A binder for this hemerythrin family protein had to cover a largely helical surface on which greasy side chains lay among charged and polar ones. The chemical problem was to bury the hydrocarbon without stranding the polar groups that would be shielded from water along with it. Structures and effects on binding alike came from computational prediction, so they are plausible estimates and none was measured.

Target sequence: MPLTLWTDKYEVGVESLDADHIIIFSLINYIDEAIRLDASQKTIHRMLRVLILLAVEHFQREEILMNKNAYPDTKAHTAEHHKIVKKLQSLIEAYEKSPTANVSGEIINVLAAWMNGHVMETDMRYRPFLTGQEASPRDAASEQPQAEPEQPVGSGP

Starting minibinder: MEIDFDDEERKKELKKEAIEDMFEILIRNRHTMSPKNFGQMLELLFRIARFFFRLLDDDDDDDQ

The binder began with a loop, followed by two helices. In the starting model, the loop and first helix ran from target Leu53 and Val56 past Val50 and Met47 to Leu37, while the second helix covered target Ile23, Ser26 and Tyr30. Each mutant was built on the running best and compared with it.

## Mutant 1: F5L/I48L

With F5L/I48L, predicted affinity decreased. Binder Phe5, in the opening loop, had rested on target Leu53 and Val56, and Ile48, in the second helix, on target Ser26 and Leu27. The mutant could not be placed reliably, so its contacts were unknown. Both replacements were hydrophobic, which suggested that shape mattered at one or both positions.

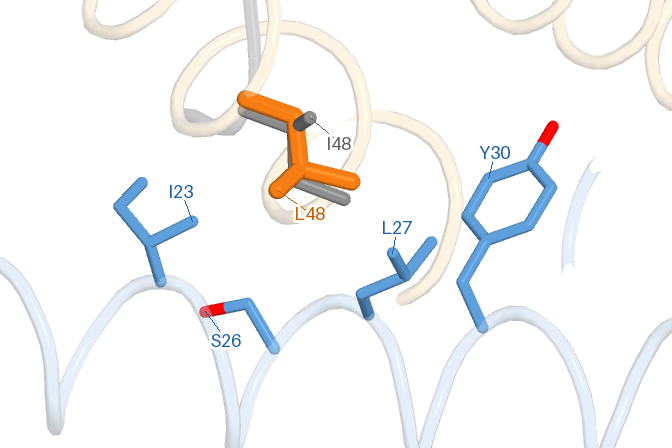
Binder mutation I48L, with the old side chain in gray, the new one in orange, and target Ile23, Ser26, Leu27 and Tyr30 in blue. Dashes in these pictures mark polar contacts in a single prediction; the discussion ignores those that don't recur across predictions.

## Mutant 2: L45E/D63E

L45E/D63E left the modelled interface essentially unchanged. In the binder's second helix, Leu45 had only grazed target Tyr30, whereas glutamate formed a hydrogen bond to it. The cost of partly desolvating a carboxylate may have offset that bond. Binder position 63, in the tail, stayed clear of the target, and the starting design was kept.

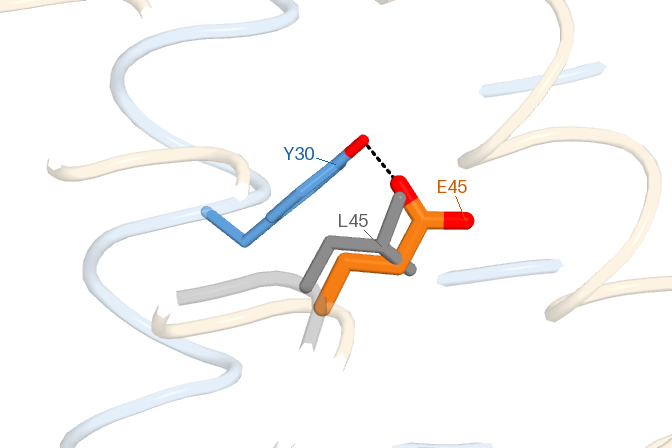
L45E beside target Tyr30.

## Mutant 3: F5A/M22I

The modelled interface deteriorated sharply with F5A/M22I. Alanine removed the ring that had covered target Leu53 and Val56. Binder Met22, in the first helix, had lain against target Tyr30 and Met47, with a backbone hydrogen bond to Tyr30, and branched isoleucine may have lacked its reach and flexibility. No dependable pose emerged, and either mutation could have been responsible.

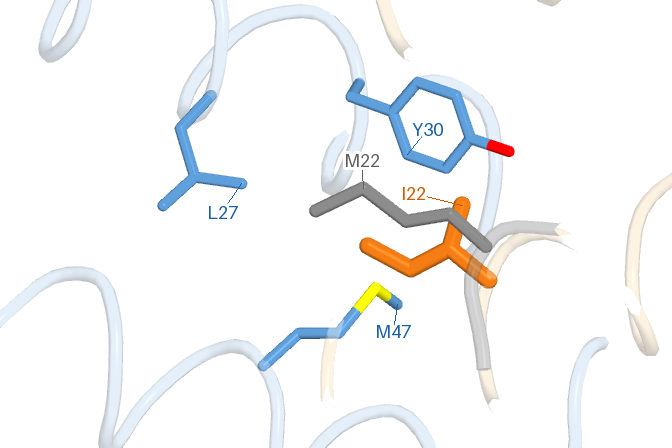
M22I, with the mutant laid onto the earlier pose, near target Leu27, Tyr30 and Met47.

## Mutant 4: F5Y

Predicted affinity held steady with F5Y, which was not carried forward. Binder Tyr5 kept the contact with target Val56 but lost that with Leu53. Since leucine and alanine here had both appeared in poorer mutants, an aromatic ring seemed useful, although each had come with a second mutation.

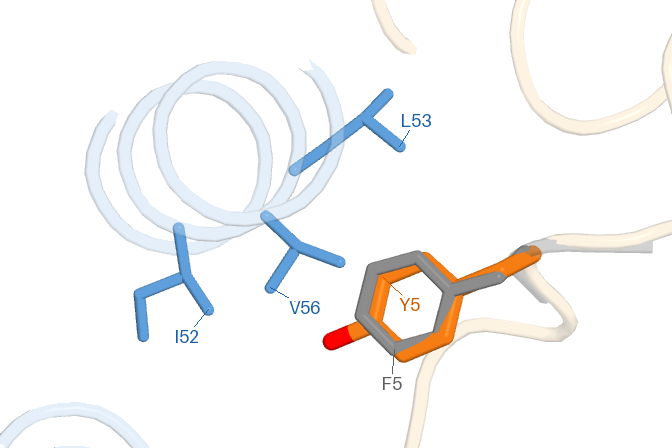
F5Y near target Ile52, Leu53 and Val56.

## Mutant 5: Q40F/D61E

Q40F/D61E improved the modelled interface and became the running best. Binder Gln40, in the second helix, had made no lasting contact, but phenylalanine reached Pro2 in the target's N-terminal loop. Aromatic rings pack well against proline, making this the likelier source of the gain. D61E contacted nothing before or after, though the two mutations were never separated.

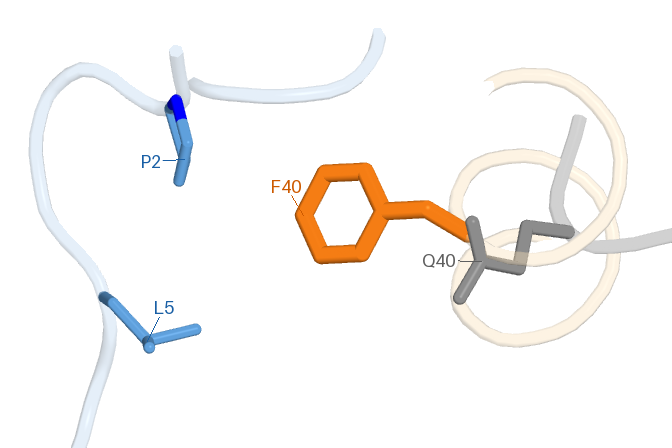
Q40F with target Pro2 and Leu5.

## Mutant 6: D6N/L14D

Predicted affinity fell with D6N/L14D. Binder Leu14, in the first helix, had nestled against target Arg46, Arg49 and Val50. Aspartate barely reached Val50 and formed no salt bridge with either arginine, suggesting that their hydrocarbon stems were the useful surface at this spot. Binder position 6 remained out of contact. Elsewhere, binder Phe51 picked up target Ala19, while binder Asn37 lost its hydrogen bond to target Glu33.

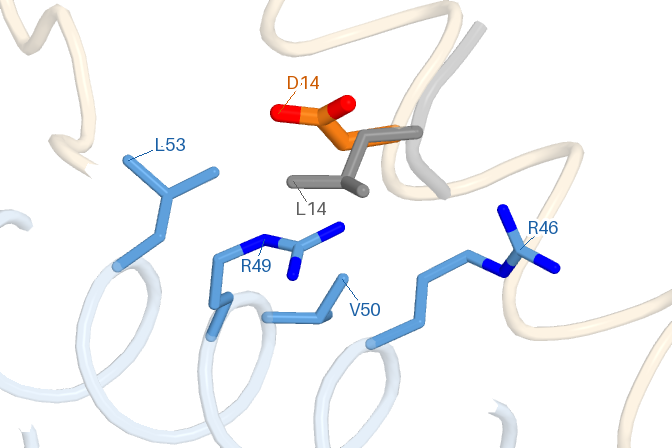
L14D among target Arg46, Arg49, Val50 and Leu53.

## Mutant 7: E2P/L14Q

A large decrease in predicted affinity followed E2P/L14Q. The model no longer settled on a pose. Binder Glu2 had had no stable partner, although proline could have constrained its loop. Glutamine was the second polar replacement for binder Leu14 to appear in a poorer mutant, consistent with a preference for hydrocarbon beside target Val50.

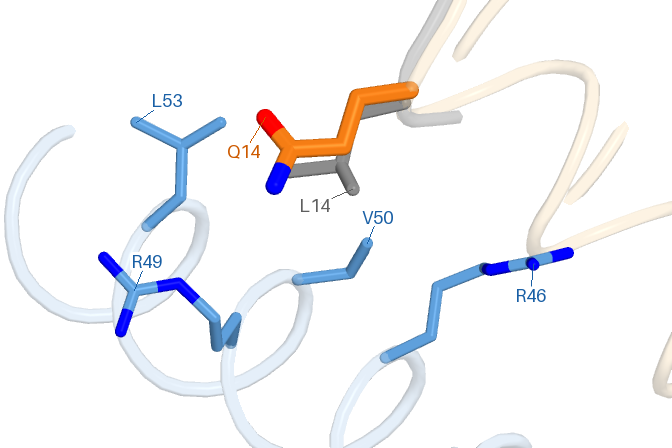
L14Q among target Arg46, Arg49, Val50 and Leu53.

## Mutant 8: D21Y/N29Y

D21Y/N29Y caused the modelled interface to deteriorate severely. In the binder's first helix, Asp21 had touched target Thr43 and formed a salt bridge with Arg46, while Asn29 had leaned on target Leu37. Tyrosine could not supply that charge, and either ring may have been too bulky. Without a trustworthy pose, these explanations could not be distinguished.

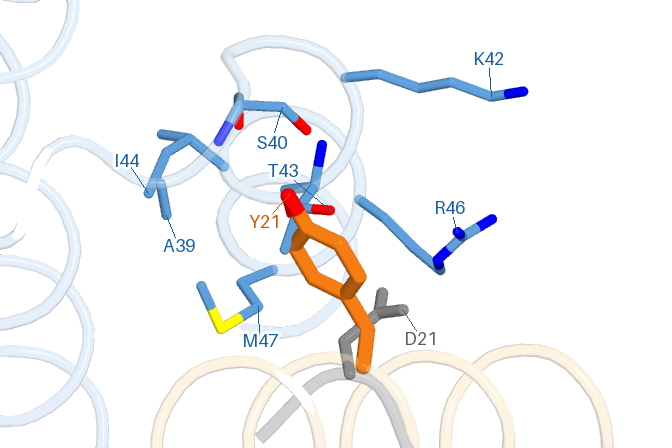
D21Y, with the mutant laid onto the earlier pose, near target Ala39, Thr43, Arg46 and Met47.

## Mutant 9: L44V/F51V

The modelled interface deteriorated with L44V/F51V, which shrank two side chains in the second helix. Binder Leu44 had spanned target Ser26, Asn29 and Tyr30, and valine fell short of Asn29. Binder Val51 still met target Ile23, but with less surface to offer than phenylalanine. New contacts from binder Lys15 to target Leu53 and from binder Ile48 to target Ile23 apparently did not compensate.

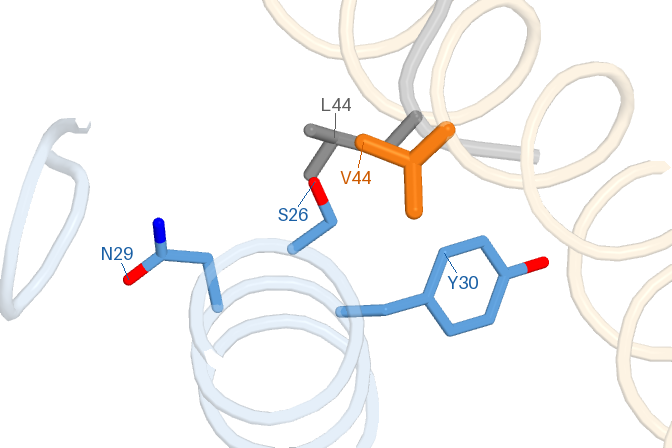
L44V against target Ser26, Asn29 and Tyr30.

## Mutant 10: L44F

On its own, L44F decreased predicted affinity greatly. Binder Phe44 retained target Ser26 and Asn29 but exchanged Tyr30 for Pro2, which binder Phe40 already covered. The rigid ring probably fitted poorly in the space leucine had occupied. Adding hydrophobic bulk was thus no guarantee of better packing.

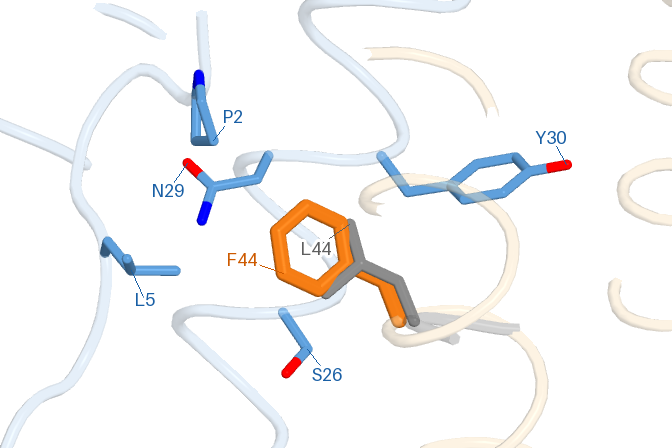
L44F with target Pro2, Leu5, Ser26, Asn29 and Tyr30.

## Mutant 11: A18E/L45F

With A18E/L45F, the modelled interface deteriorated drastically. Binder Ala18, in the first helix, had sat on target Val50, and Leu45 had brushed target Tyr30. The binder now adopted a different pose, in which neither new residue made a steady contact. Burying a carboxylate against valine would have been costly and may have driven the shift, although L45F could also have contributed.

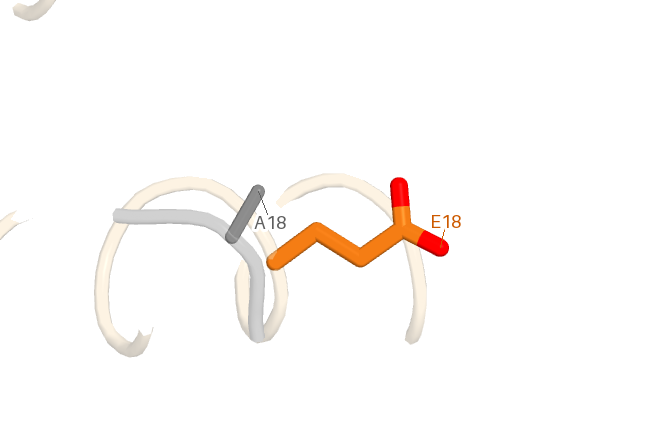
A18E, with the old binder laid onto the new pose and no target residue near enough to draw.

## Mutant 12: I3Y

I3Y increased predicted affinity and was carried forward. Binder Ile3 had touched target Ile52 and Leu53 in the starting model, but it had no steady contact in the running best, and neither did the tyrosine that replaced it. The gain belonged to this single mutation, yet the contacts did not explain it.

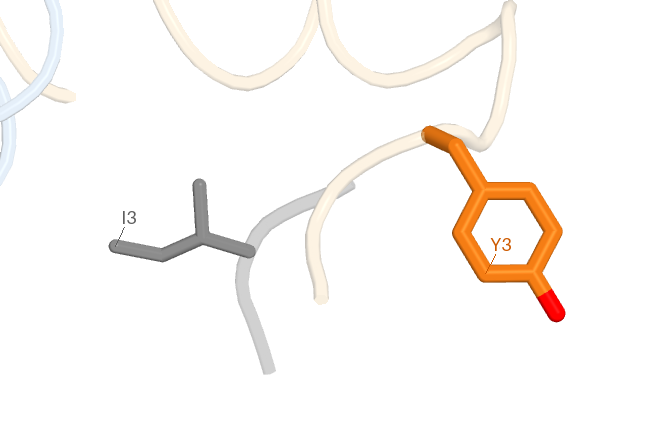
I3Y, with the old binder laid onto the new pose and no target residue within drawing distance.

## Mutant 13: D7T/A18V

The modelled interface improved with D7T/A18V, giving a new running best. Where binder Ala18 had touched only target Val50, valine also reached Arg46 and Met47. Its extra methyl groups plausibly filled a small nonpolar hollow, which would also account for the result with glutamate. Binder position 7 stayed away from the target, but an indirect contribution could not be excluded.

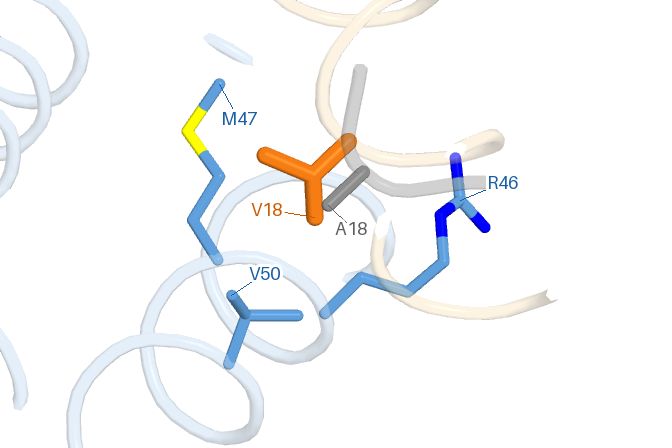
A18V against target Arg46, Met47 and Val50.

## Mutant 14: L44N/D57K

L44N/D57K made no appreciable difference to predicted affinity and was set aside. Binder Asn44 gave up target Asn29 and Tyr30 but stayed against Ser26 and formed a hydrogen bond to it. A small polar group may therefore have made up for the lost packing in a way valine could not. Binder position 57 had no partner in either form, while binder Tyr3 gained a contact with target Gln89.

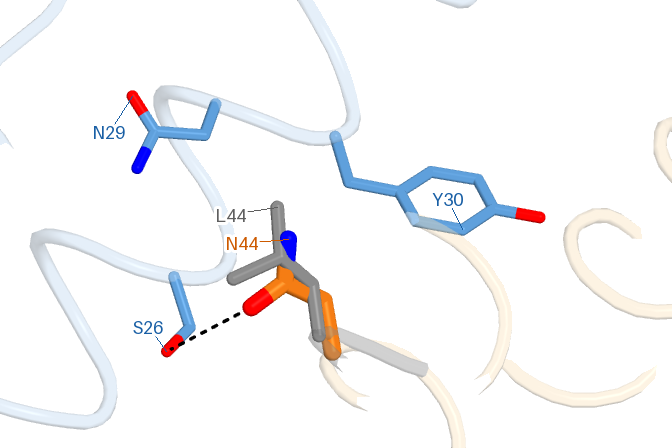
L44N near target Ser26, Asn29 and Tyr30.

## Mutant 15: F40Y/R47F

F40Y/R47F lowered predicted affinity. Binder Phe40 had by now covered target Pro2 and Leu5; tyrosine kept Pro2 and traded Leu5 for a hydrogen bond to Asn29. Further along the second helix, binder Arg47 had lain on target Ile23 and donated a hydrogen bond to Ser26. Phenylalanine packed against Ile22 and Ile23 but could not make that bond. Binder Phe51 also lost target Ala19, so several losses may have contributed.

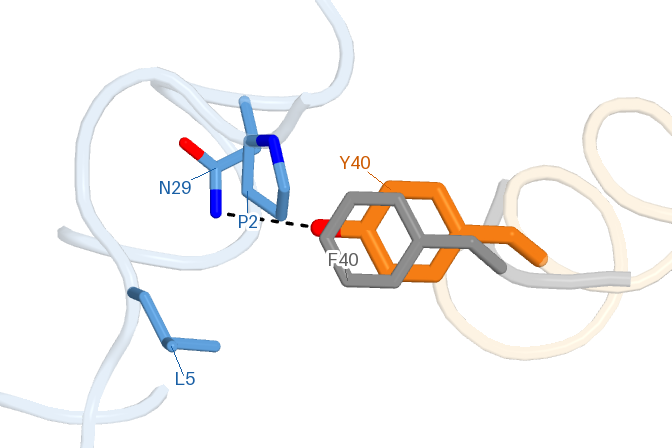
F40Y with target Pro2, Leu5 and Asn29.

## Mutant 16: D4Y

The modelled interface neither improved nor deteriorated with D4Y. Binder Asp4 had had no regular partner, whereas tyrosine lay against target Arg49. Aromatic rings can pair favorably with arginine, but this contact, made from a loop at the edge, perhaps remained too exposed to count. The mutation was not retained.

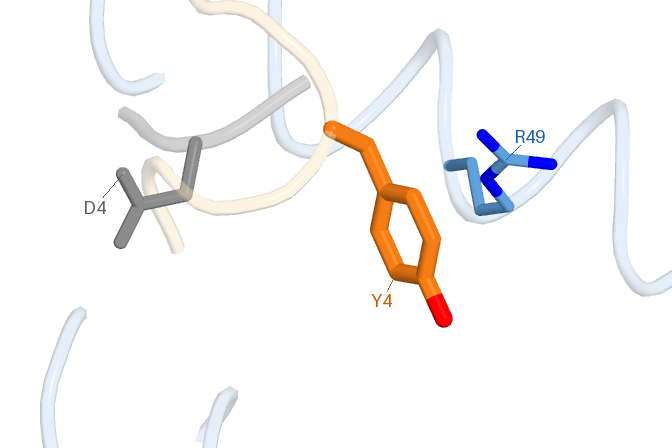
D4Y beside target Arg49.

## Mutant 17: R47Q

Predicted affinity was about the same after R47Q, so arginine stayed. Binder Gln47 preserved the hydrogen bond to target Ser26 but lost the packing on Ile23, and binder Glu17 slipped away from target Arg46. Taken with the phenylalanine mutant, this suggested that hydrogen bonding mattered more at position 47 than charge or hydrophobic contact.

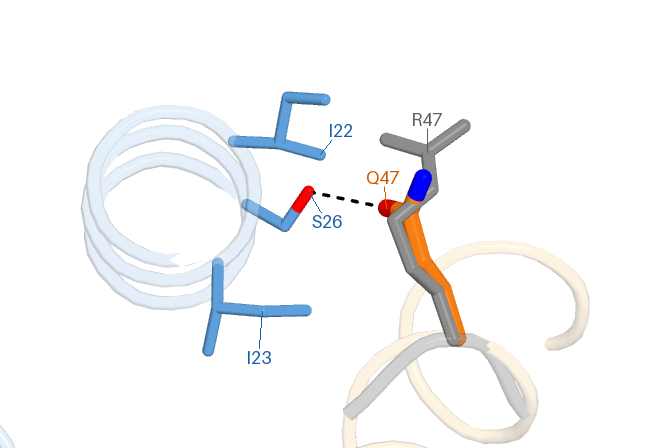
R47Q near target Ile22, Ile23 and Ser26.

## Mutant 18: L44H/F52D

Under L44H/F52D, the modelled interface deteriorated. Binder His44 kept all of leucine's partners and added a hydrogen bond to target Ser26, while binder Arg47 lost both Ser26 and Ile23. Binder Phe52 had covered target Val50 and Leu54, and aspartate reached neither. Uncovering that hydrophobic patch was a likely cost, though histidine may have shared the blame. A new contact between binder Phe51 and target Ile22 did not make up the difference.

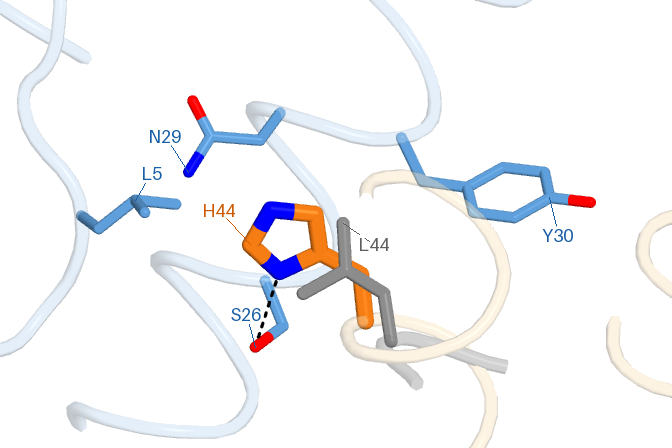
L44H with target Leu5, Ser26, Asn29 and Tyr30.

## The resulting design

The best design overall was mutant 13, which carried I3Y/D7T/A18V/Q40F/D61E. Its interface was modelled with confidence, and its predicted affinity was far above that of the starting design.

Final sequence: MEYDFDTEERKKELKKEVIEDMFEILIRNRHTMSPKNFGFMLELLFRIARFFFRLLDDDDEDDQ

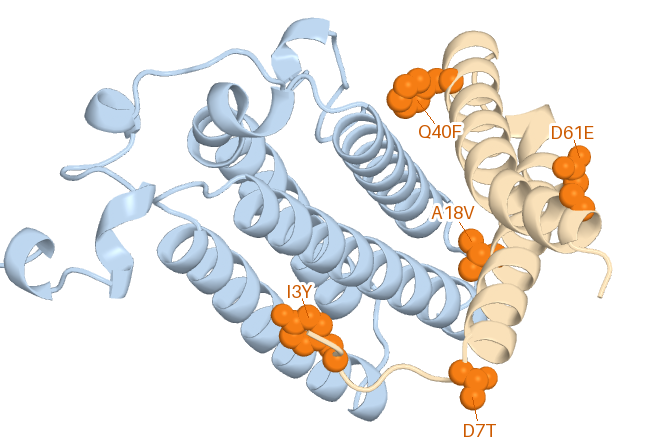
The whole final complex, with the target in pale blue, the binder in pale orange, and side chains that differ from the start as orange spheres.

The predictions favored a hydrophobic core of well-matched side chains. On the binder's first helix, this meant valine at 18 against target Arg46, Met47 and Val50, methionine at 22 against Tyr30, and probably leucine at 14, although its contacts did not persist in the final model. On the second helix, it meant phenylalanine at 40 over target Pro2 and Leu5, isoleucine at 48 by Leu27, and phenylalanines at 51 and 52 over Ile23 and Val50/Leu54, respectively. Aromatic residues suited binder loop positions 3 and 5, which finally rested on target Val56 and Leu53. Most of these preferences were inferred from paired mutations.

Polar groups were favored where they had a partner: binder Asp21 with target Arg46, and arginine or glutamine at 47 with target Ser26. Salt bridging from binder Lys15 to target Glu57 also persisted, though it went untested. Binder position 44 accepted leucine or, apparently, asparagine, but phenylalanine there was the clearest thing to avoid. The predictions also argued against polar residues at 14, acids at 18 or 52, tyrosines at 21 and 29 together, and trimming the side chains that covered the target's hydrophobic patches.